Client: The target is molybdenum cofactor biosynthesis protein MoaD from Bacteroidota.

Target sequence: MDRLINFGYLSIQNCCEMITVKAFGIIAEKIKTSELMIDGIPTTDTLLGYLHQQYPELRHMKFSIAVNRKQTVGNTAIPHGAEVALLPPFSGG

Starting minibinder sequence: SLLKRRMNKVVERLAKKYGISKSHAERVKRVVHNEVDQAKFMAEMEGGDPKKLFKKYLRQDLRELKKEIPELPEEFIEELIEETVELMN

The two are predicted to dock like this:
């Protein structure tokens, strides 16, 4: 009799629960770094709030957010250990 | 990477040609590196030609940089774009 393994119980204990936020183009110049390691950011809305508080200049900039190489629309969950990209707008070019 | 090192040499040569300070040249190198990374990232994610994307992004960022560093000659910017775009393959 075969036993089923309950995959719902496989909780990955992340060695790195931080997310990596990569800034491209002019965003990187405005925040003076191309990469941030941040903990405690579960969604893109939370990330925007954090970024706007730490870097007020970003409040006046349009940019998009990609999570693990996928563009996001609206508030999107950010997995533990995810790569998050801040991308300048591409309209007009 | 080899591509970024080749682009550094272009920046250094043009900086000497136009009398650009070392600190400004280092800043220009960072901009070029960021746009190489952005162009490749966007081409992988949404498709498109990374060379055309790089040219577009670099021109946009160098215009912003010139506002902060007005003494960057227009000829320096145009030559930098042309030579680094040729390396982007």
């Amino acid at each position: 009799m075969d036993r089923l393994i309950n995959f719902g119980y496989l909780s990955i204990q992340n060695c790195c629960e931080m997310i990596t936020v990569k800034a491209f183009g002019i965003i990187a110049e405005k925040i003076k770094t191309s990469e941030l390691m941040i903990d405690g950011i579960p969604t893109t809305d939370t990330l925007l709030g954090y970024l706007h508080q730490q870097y007020p200049e970003l409040r006046h900039m349009k940019f998009s957010i990609a999570v693990n190489r996928k563009q996001t629309v609206g508030n999107t969950a950010i997995p533990h250990g995810a790569e998050v990209a801040l991308l300048p707008p591409f309209s007009g070019g | 990477s080899l591509l970024k090192r080749r682009m550094n040499k272009v920046v250094e040569r043009l900086a000497k040609k136009y009398g650009i300070s070392k600190s400004h040249a280092e800043r220009v190198k960072r901009v070029v590196h960021n746009e190489v990374d952005q162009a490749k990232f966007m081409a992988e994610m949404e498709g498109g030609d990374p060379k055309k994307l790089f040219k577009k992004y670099l021109r946009q960022d160098l215009r912003e940089l010139k506002k902060e560093i007005p003494e960057l000659p227009e000829e320096f910017i145009e030559e930098l774009i042309e030579e680094t775009v040729e390396l982007m393959n």

Consultant: All structures and binding effects discussed here are computed predictions, not laboratory measurements.

Client: Binder F41, on helix 2, rests against target F24, R69, A85 and L87. Predict the consequence of F41→Q for target engagement.

Consultant: Probably weaker engagement. No reliable bound arrangement emerges. Polar glutamine is likely a poor substitute for an aromatic ring on this largely nonpolar patch.

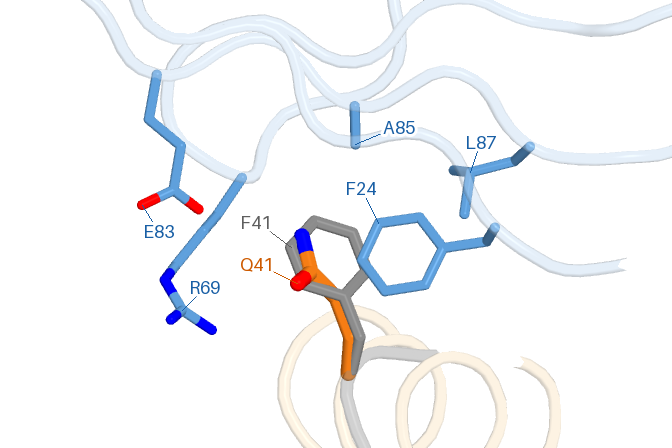
F41→Q near target F24, R69, E83, A85 and L87, with the old side chain gray, the new one orange and target residues blue. Each close-up shows one of several predicted models, with close polar atoms joined by dashes; the text follows the consensus of the predictions, so the two can differ.

Client: I need a binder at least as good as the running best. Does F41→N, at the same patch, clear that bar?

Consultant: No, it is predicted to fall short, again without a dependable placement. Asparagine is also polar, and shorter still, so it probably cannot cover the patch.

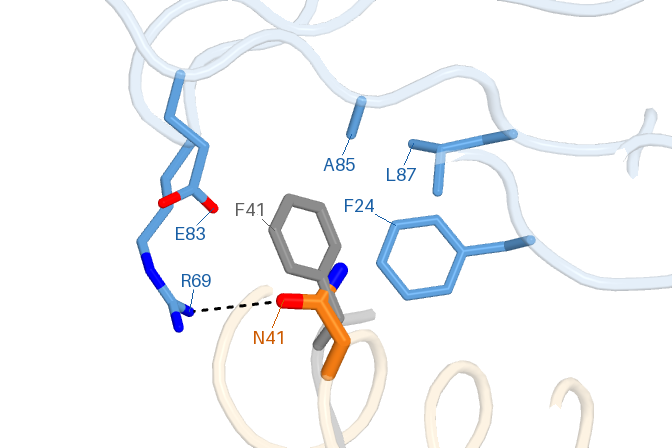
F41→N beside target F24, R69, E83, A85 and L87.

Client: Binder E64, on helix 3, has no stable target contact. Is the E64→D variant predicted to bind more strongly?

Consultant: No, it appears comparable and is not kept. Aspartate retains the charge and likewise makes no lasting contact.

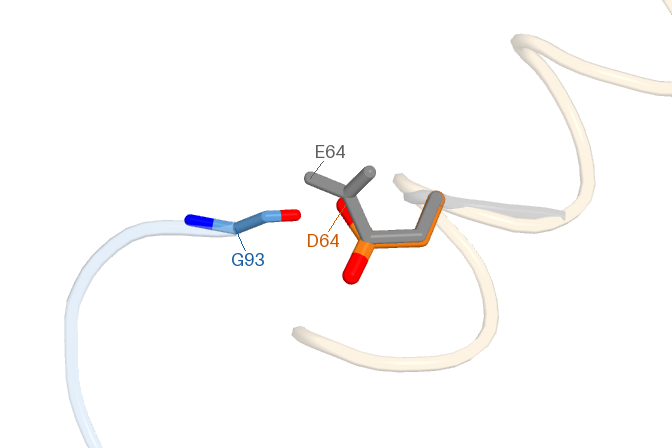
E64→D near target G93, with the old binder overlaid on the new pose.

Client: Binder D61, on helix 3, touches target G25 and hydrogen-bonds to the backbone of I26. What should D61→V do to engagement?

Consultant: Probably strengthen it, and this variant becomes the running best. Valine has no steady partner, so contacts don't explain the gain. Removing a charge beside a nonpolar surface may help.

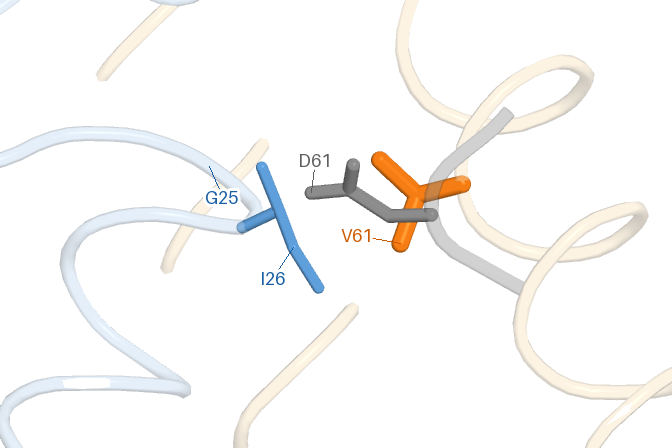
D61→V beside target G25 and I26.

Client: Binder R27 forms a salt bridge with target E29, and binder F41 covers its patch. Binder N34 grazes target G25, A28 and E29, while binder E68 brushes target K30. Does R27→K/N34→S/F41→Q/E68→D at least match the running best?

Consultant: No, it is predicted to fall far short, with no trustworthy complex. F41→Q is unfavorable alone and may contribute, but the mutations' effects cannot be separated here.

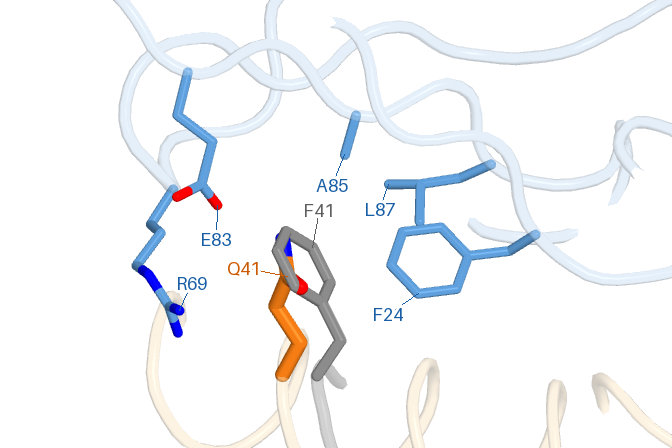
This variant's F41→Q mutation, with target F24, R69, E83, A85 and L87.

Client: Binder Q38, on helix 2, lies against target F24 and P88. Is Q38→M predicted to bind more strongly?

Consultant: No, it appears comparable, so glutamine stays. Methionine touches the same residues, and a new salt bridge between binder R30 and target E29 brings no evident net benefit.

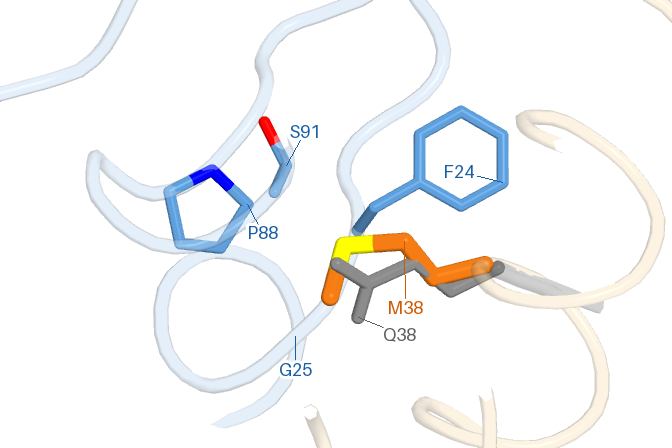
Q38→M among target F24, G25, P88 and S91.

Client: Neighboring binder D37 also leans on target F24. Predict the consequence of D37→N.

Consultant: Probably no change in engagement, and it is not adopted. Asparagine only skims target F24, suggesting that neither this contact nor the charge matters much.

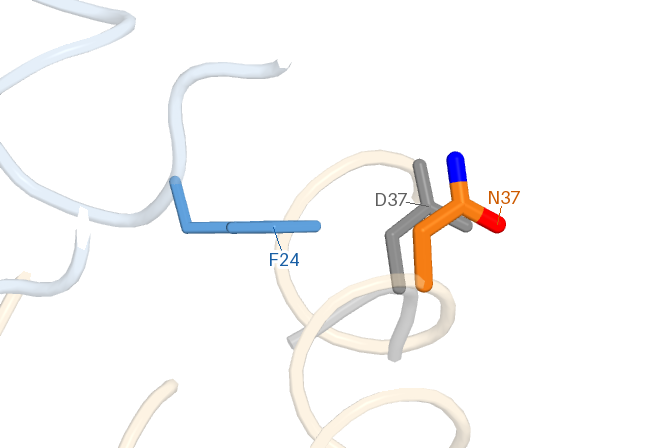
D37→N next to target F24.

Client: Binder M45, on helix 2, lies along target R69 and Q71. Does M45→D hold up against the running best?

Consultant: No, predicted binding is much weaker, and the binder's placement becomes uncertain. Although aspartate could in principle pair with arginine, this spot seems to favor a long nonpolar side chain against the target side chains' carbon stems.

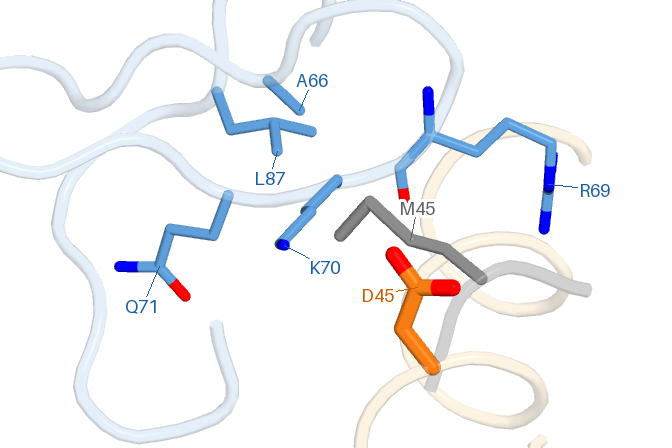
M45→D with target A66, R69, K70, Q71 and L87.

Client: Binder R27 pairs with target E29, while binder D37, Q38 and F41 gather around target F24. Is R27→E/D37→L/Q38→A/F41→G predicted to bind more strongly?

Consultant: No, it appears to bind far more weakly, with no convincing docked structure. Charge reversal could repel target E29, while alanine and glycine remove packing surface and glycine may loosen the helix. No single mutation can be blamed.

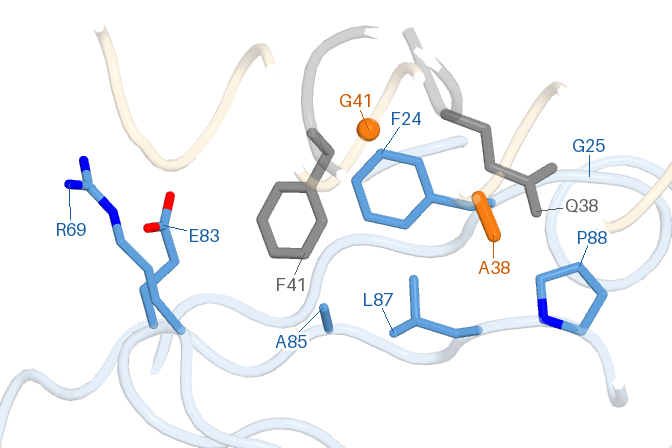
F41→G and Q38→A with target F24, G25, R69, E83, A85, L87 and P88.

Client: Binder V85, on helix 4, makes no persistent target contact. What is the expected effect of V85→A?

Consultant: Probably much stronger engagement, so it joins D61→V in the running best. Alanine has no stable target contact either. Elsewhere, binder N34 gains a hydrogen bond to the backbone of target A23, while binder D37 leaves target F24 and binder Q38 leaves target P88. The smaller residue may let the helices settle differently, reseating the interface indirectly.

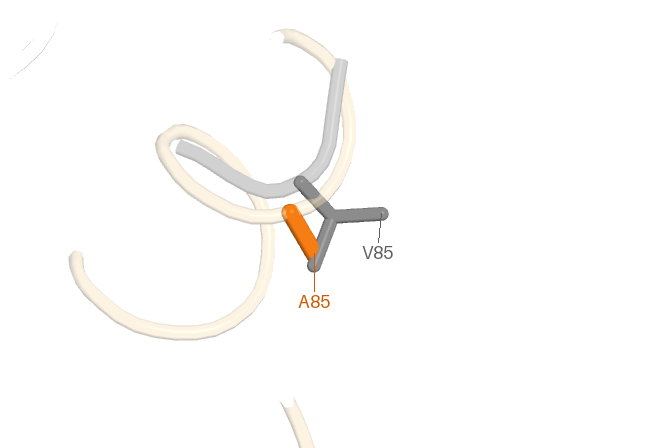
V85→A, with no target residue close enough to draw.

Client: In this running best, binder E64 rests on target I26. Does E64→D clear the bar in this setting?

Consultant: No, it is predicted to fall far short. Aspartate loses that contact, probably because it is a carbon shorter. A previously neutral mutation can become costly once the position joins the interface.

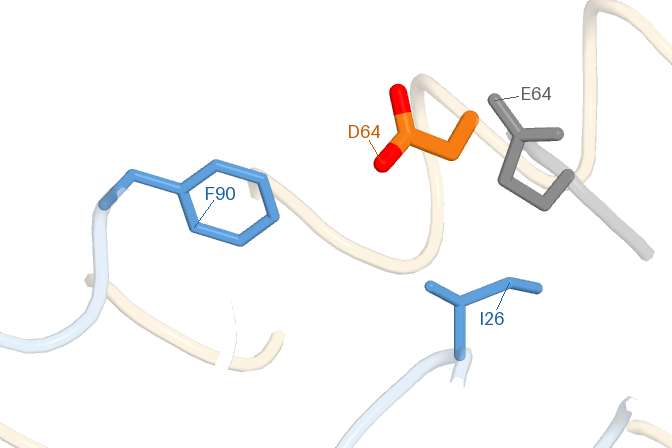
E64→D near target I26 and F90.

Client: Binder Y57, on helix 3, sits against target F90. Is Y57→M predicted to bind more strongly?

Consultant: No, it appears far weaker. Methionine still reaches target F90, but binder V31 loses target E29, and binder N34 loses both target F24 and its backbone bond to A23. The tyrosine ring may hold the binder in an orientation that supports those helix 2 contacts.

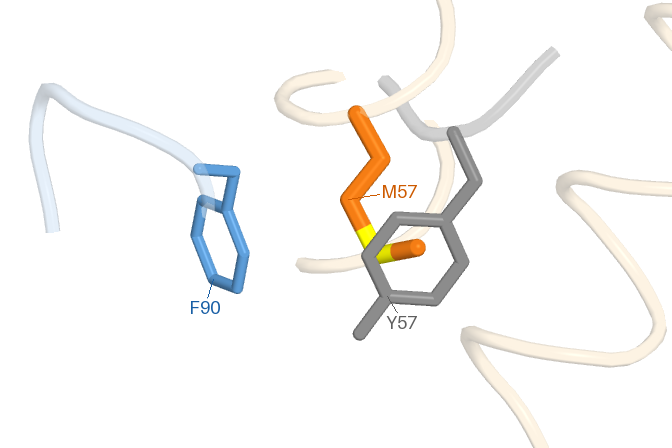
Y57→M beside target F90.

Client: Binder V61 now nestles against target G25. Predict the consequence of V61→K.

Consultant: Probably much weaker engagement. Lysine finds no steady partner, and binder R27 and V31 both lose target E29. Binder N34 trades its bond to target A23 for contacts with G25 and E29, while binder D37 returns to target F24. Since valine also outperforms aspartate, the site seems to prefer a compact, uncharged residue.

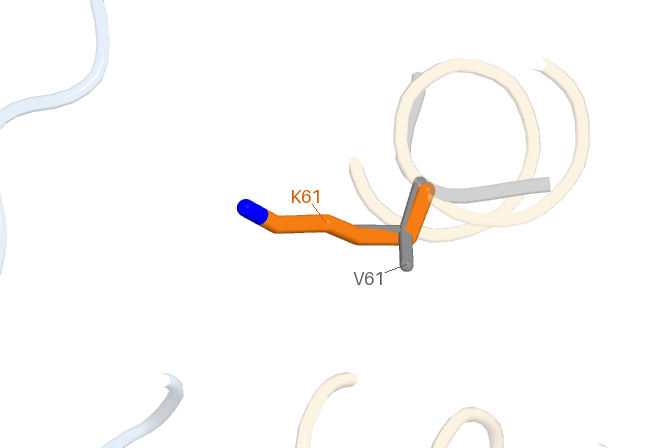
V61→K, with the old binder overlaid on the new pose and no target residue near enough to draw.

Client: Binder E35, on helix 2, hydrogen-bonds to the backbone of target G25. Is E35→Q at least as good as the running best?

Consultant: Yes, it is predicted to surpass it and is carried forward. Glutamine only brushes target G25, so contacts don't account for the gain. A neutral amide may be easier to shield from water here than a carboxylate.

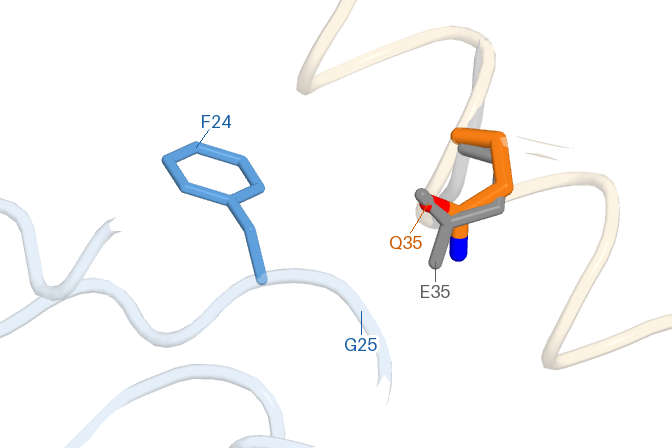
E35→Q near target F24 and G25.

Client: Binder L72 sits in a loop without lasting target contact. Is L72→I predicted to bind more strongly?

Consultant: No, it appears comparable, and leucine stays. Isoleucine is chemically similar and gains no regular contact.

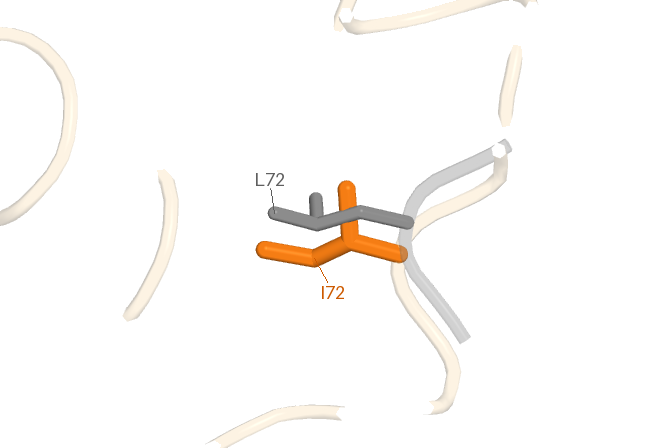
L72→I, with no target residue within drawing range.

Client: Binder Q38 touches target F24, and binder K56, on helix 3, hydrogen-bonds to the backbone of target G92. Binder E68 and I81, on helices 3 and 4, currently lack steady target contacts. Predict the consequence of Q38→L/K56→M/E68→I/I81→T.

Consultant: Probably stronger engagement, making this the running best. Binder L38 meets target F24, P88 and F90, and binder M56 also rests on F90. Binder I68 grazes target I26 and K30, while binder T81 stays unengaged. Binder Q60 gains a hydrogen bond to the backbone of target P89. Fuller nonpolar packing around target F90 is a plausible reason, though the credit belongs to the whole set.

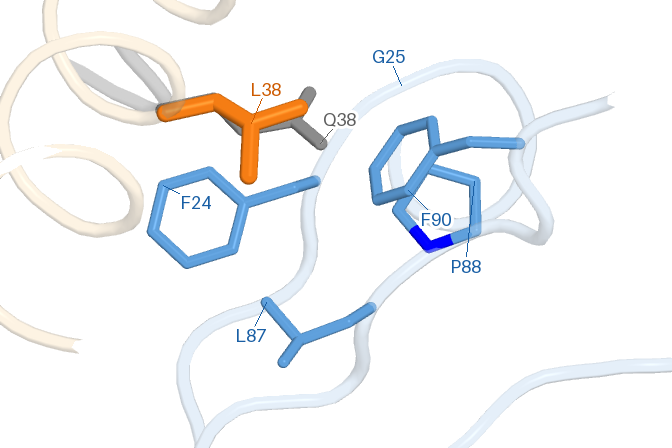
This variant's Q38→L mutation, with target F24, G25, L87, P88 and F90.

Client: Binder F41 now covers target R69, A85 and L87. Does F41→Y meet the standard of the running best?

Consultant: Yes, it matches it in the predictions, without replacing it. Tyrosine keeps those contacts, reaches target F24 and hydrogen-bonds to target E83. The shared aromatic ring seems to be what counts.

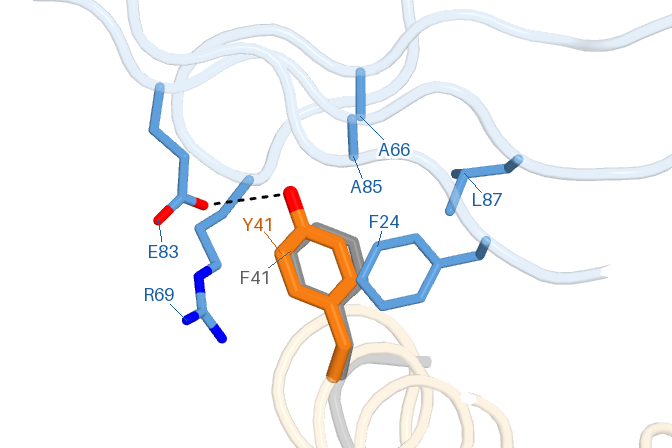
F41→Y among target F24, A66, R69, E83, A85 and L87.

Client: On helix 2, binder H24 has no stable target contact, binder V31 touches target E29, and binder F41 occupies its patch. Binder M56 rests on target F90. Is H24→K/V31→I/F41→Y/M56→K predicted to bind more strongly?

Consultant: No, it appears comparable and is set aside. Binder K24 remains unengaged, binder I31 keeps target E29, and binder Y41 adds target F24. Binder K56 only skims target F90 and S91. The mutations may each matter little or offset one another.

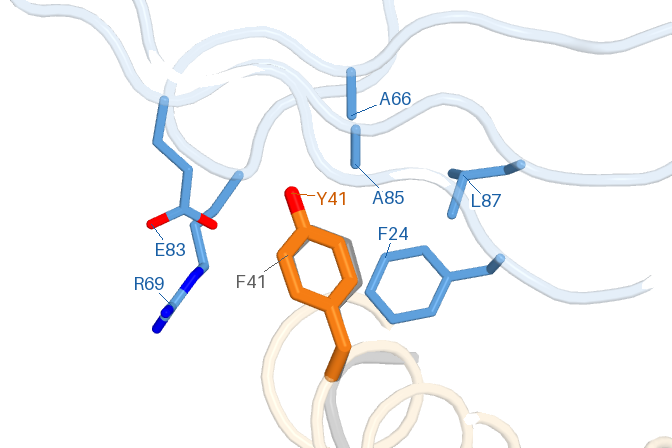
This variant's F41→Y mutation, with target F24, A66, R69, E83, A85 and L87.

Client: With binder M56 still against target F90, what should M56→I do to engagement?

Consultant: Probably nothing, so methionine stays. Isoleucine touches target G93 instead, suggesting that this position's contact with F90 is replaceable.

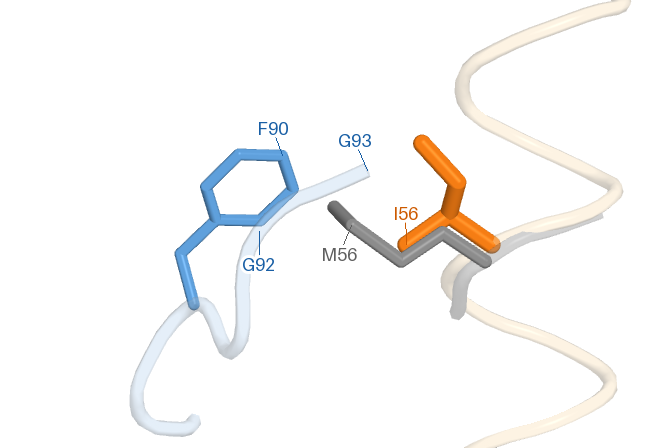
M56→I near target F90, G92 and G93.

Client: Which design is best overall?

Consultant: The one carrying E35→Q/Q38→L/K56→M/D61→V/E68→I/I81→T/V85→A. It is predicted to bind far better than the starting design, and its interface is modelled with confidence.

Final sequence: SLLKRRMNKVVERLAKKYGISKSHAERVKRVVHNQVDLAKFMAEMEGGDPKKLFKMYLRQVLRELKKIIPELPEEFIEELTEETAELMN

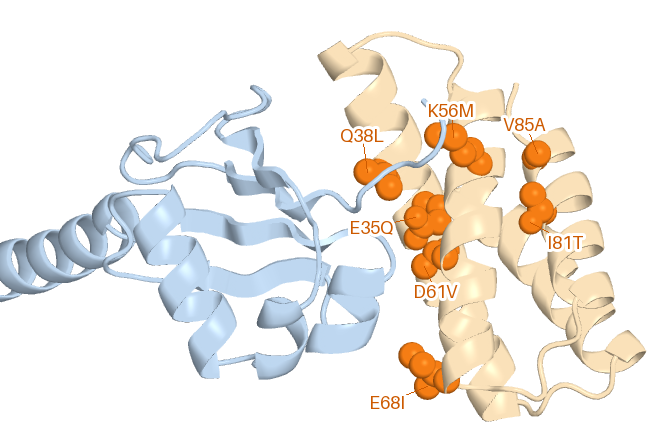
The whole final complex, with the target pale blue, the binder pale orange and side chains that differ from the start as orange spheres.

Client: What does this target want from a binder?

Consultant: The predictions favor a largely nonpolar face built from helices 2 and 3. On helix 2, they favor an aromatic residue at 41 over target R69, A85 and L87, and methionine at 45 along target R69 and Q71. On helix 3, they favor tyrosine at 57 against target F90, compact valine at 61 against target G25, and glutamate's reach at 64 toward target I26. Neutral glutamine at binder 35 and small alanine at 85 are also preferred. Leucine at 38 belongs to a favorable combination, while 56 appears tolerant.

Polar contacts complete the modelled interface, though none is tested alone. Binder R27 and E44 form salt bridges with target E29 and R69, respectively, and binder E46 hydrogen-bonds to target Q71. Binder N34 bonds to the target backbone at A23 and G25, as binder Q60 does at P89.

The predictions argue against polar amides at binder 41, aspartate at 45, methionine at 57, a charged residue at 61, and shortening 64 once it reaches the target.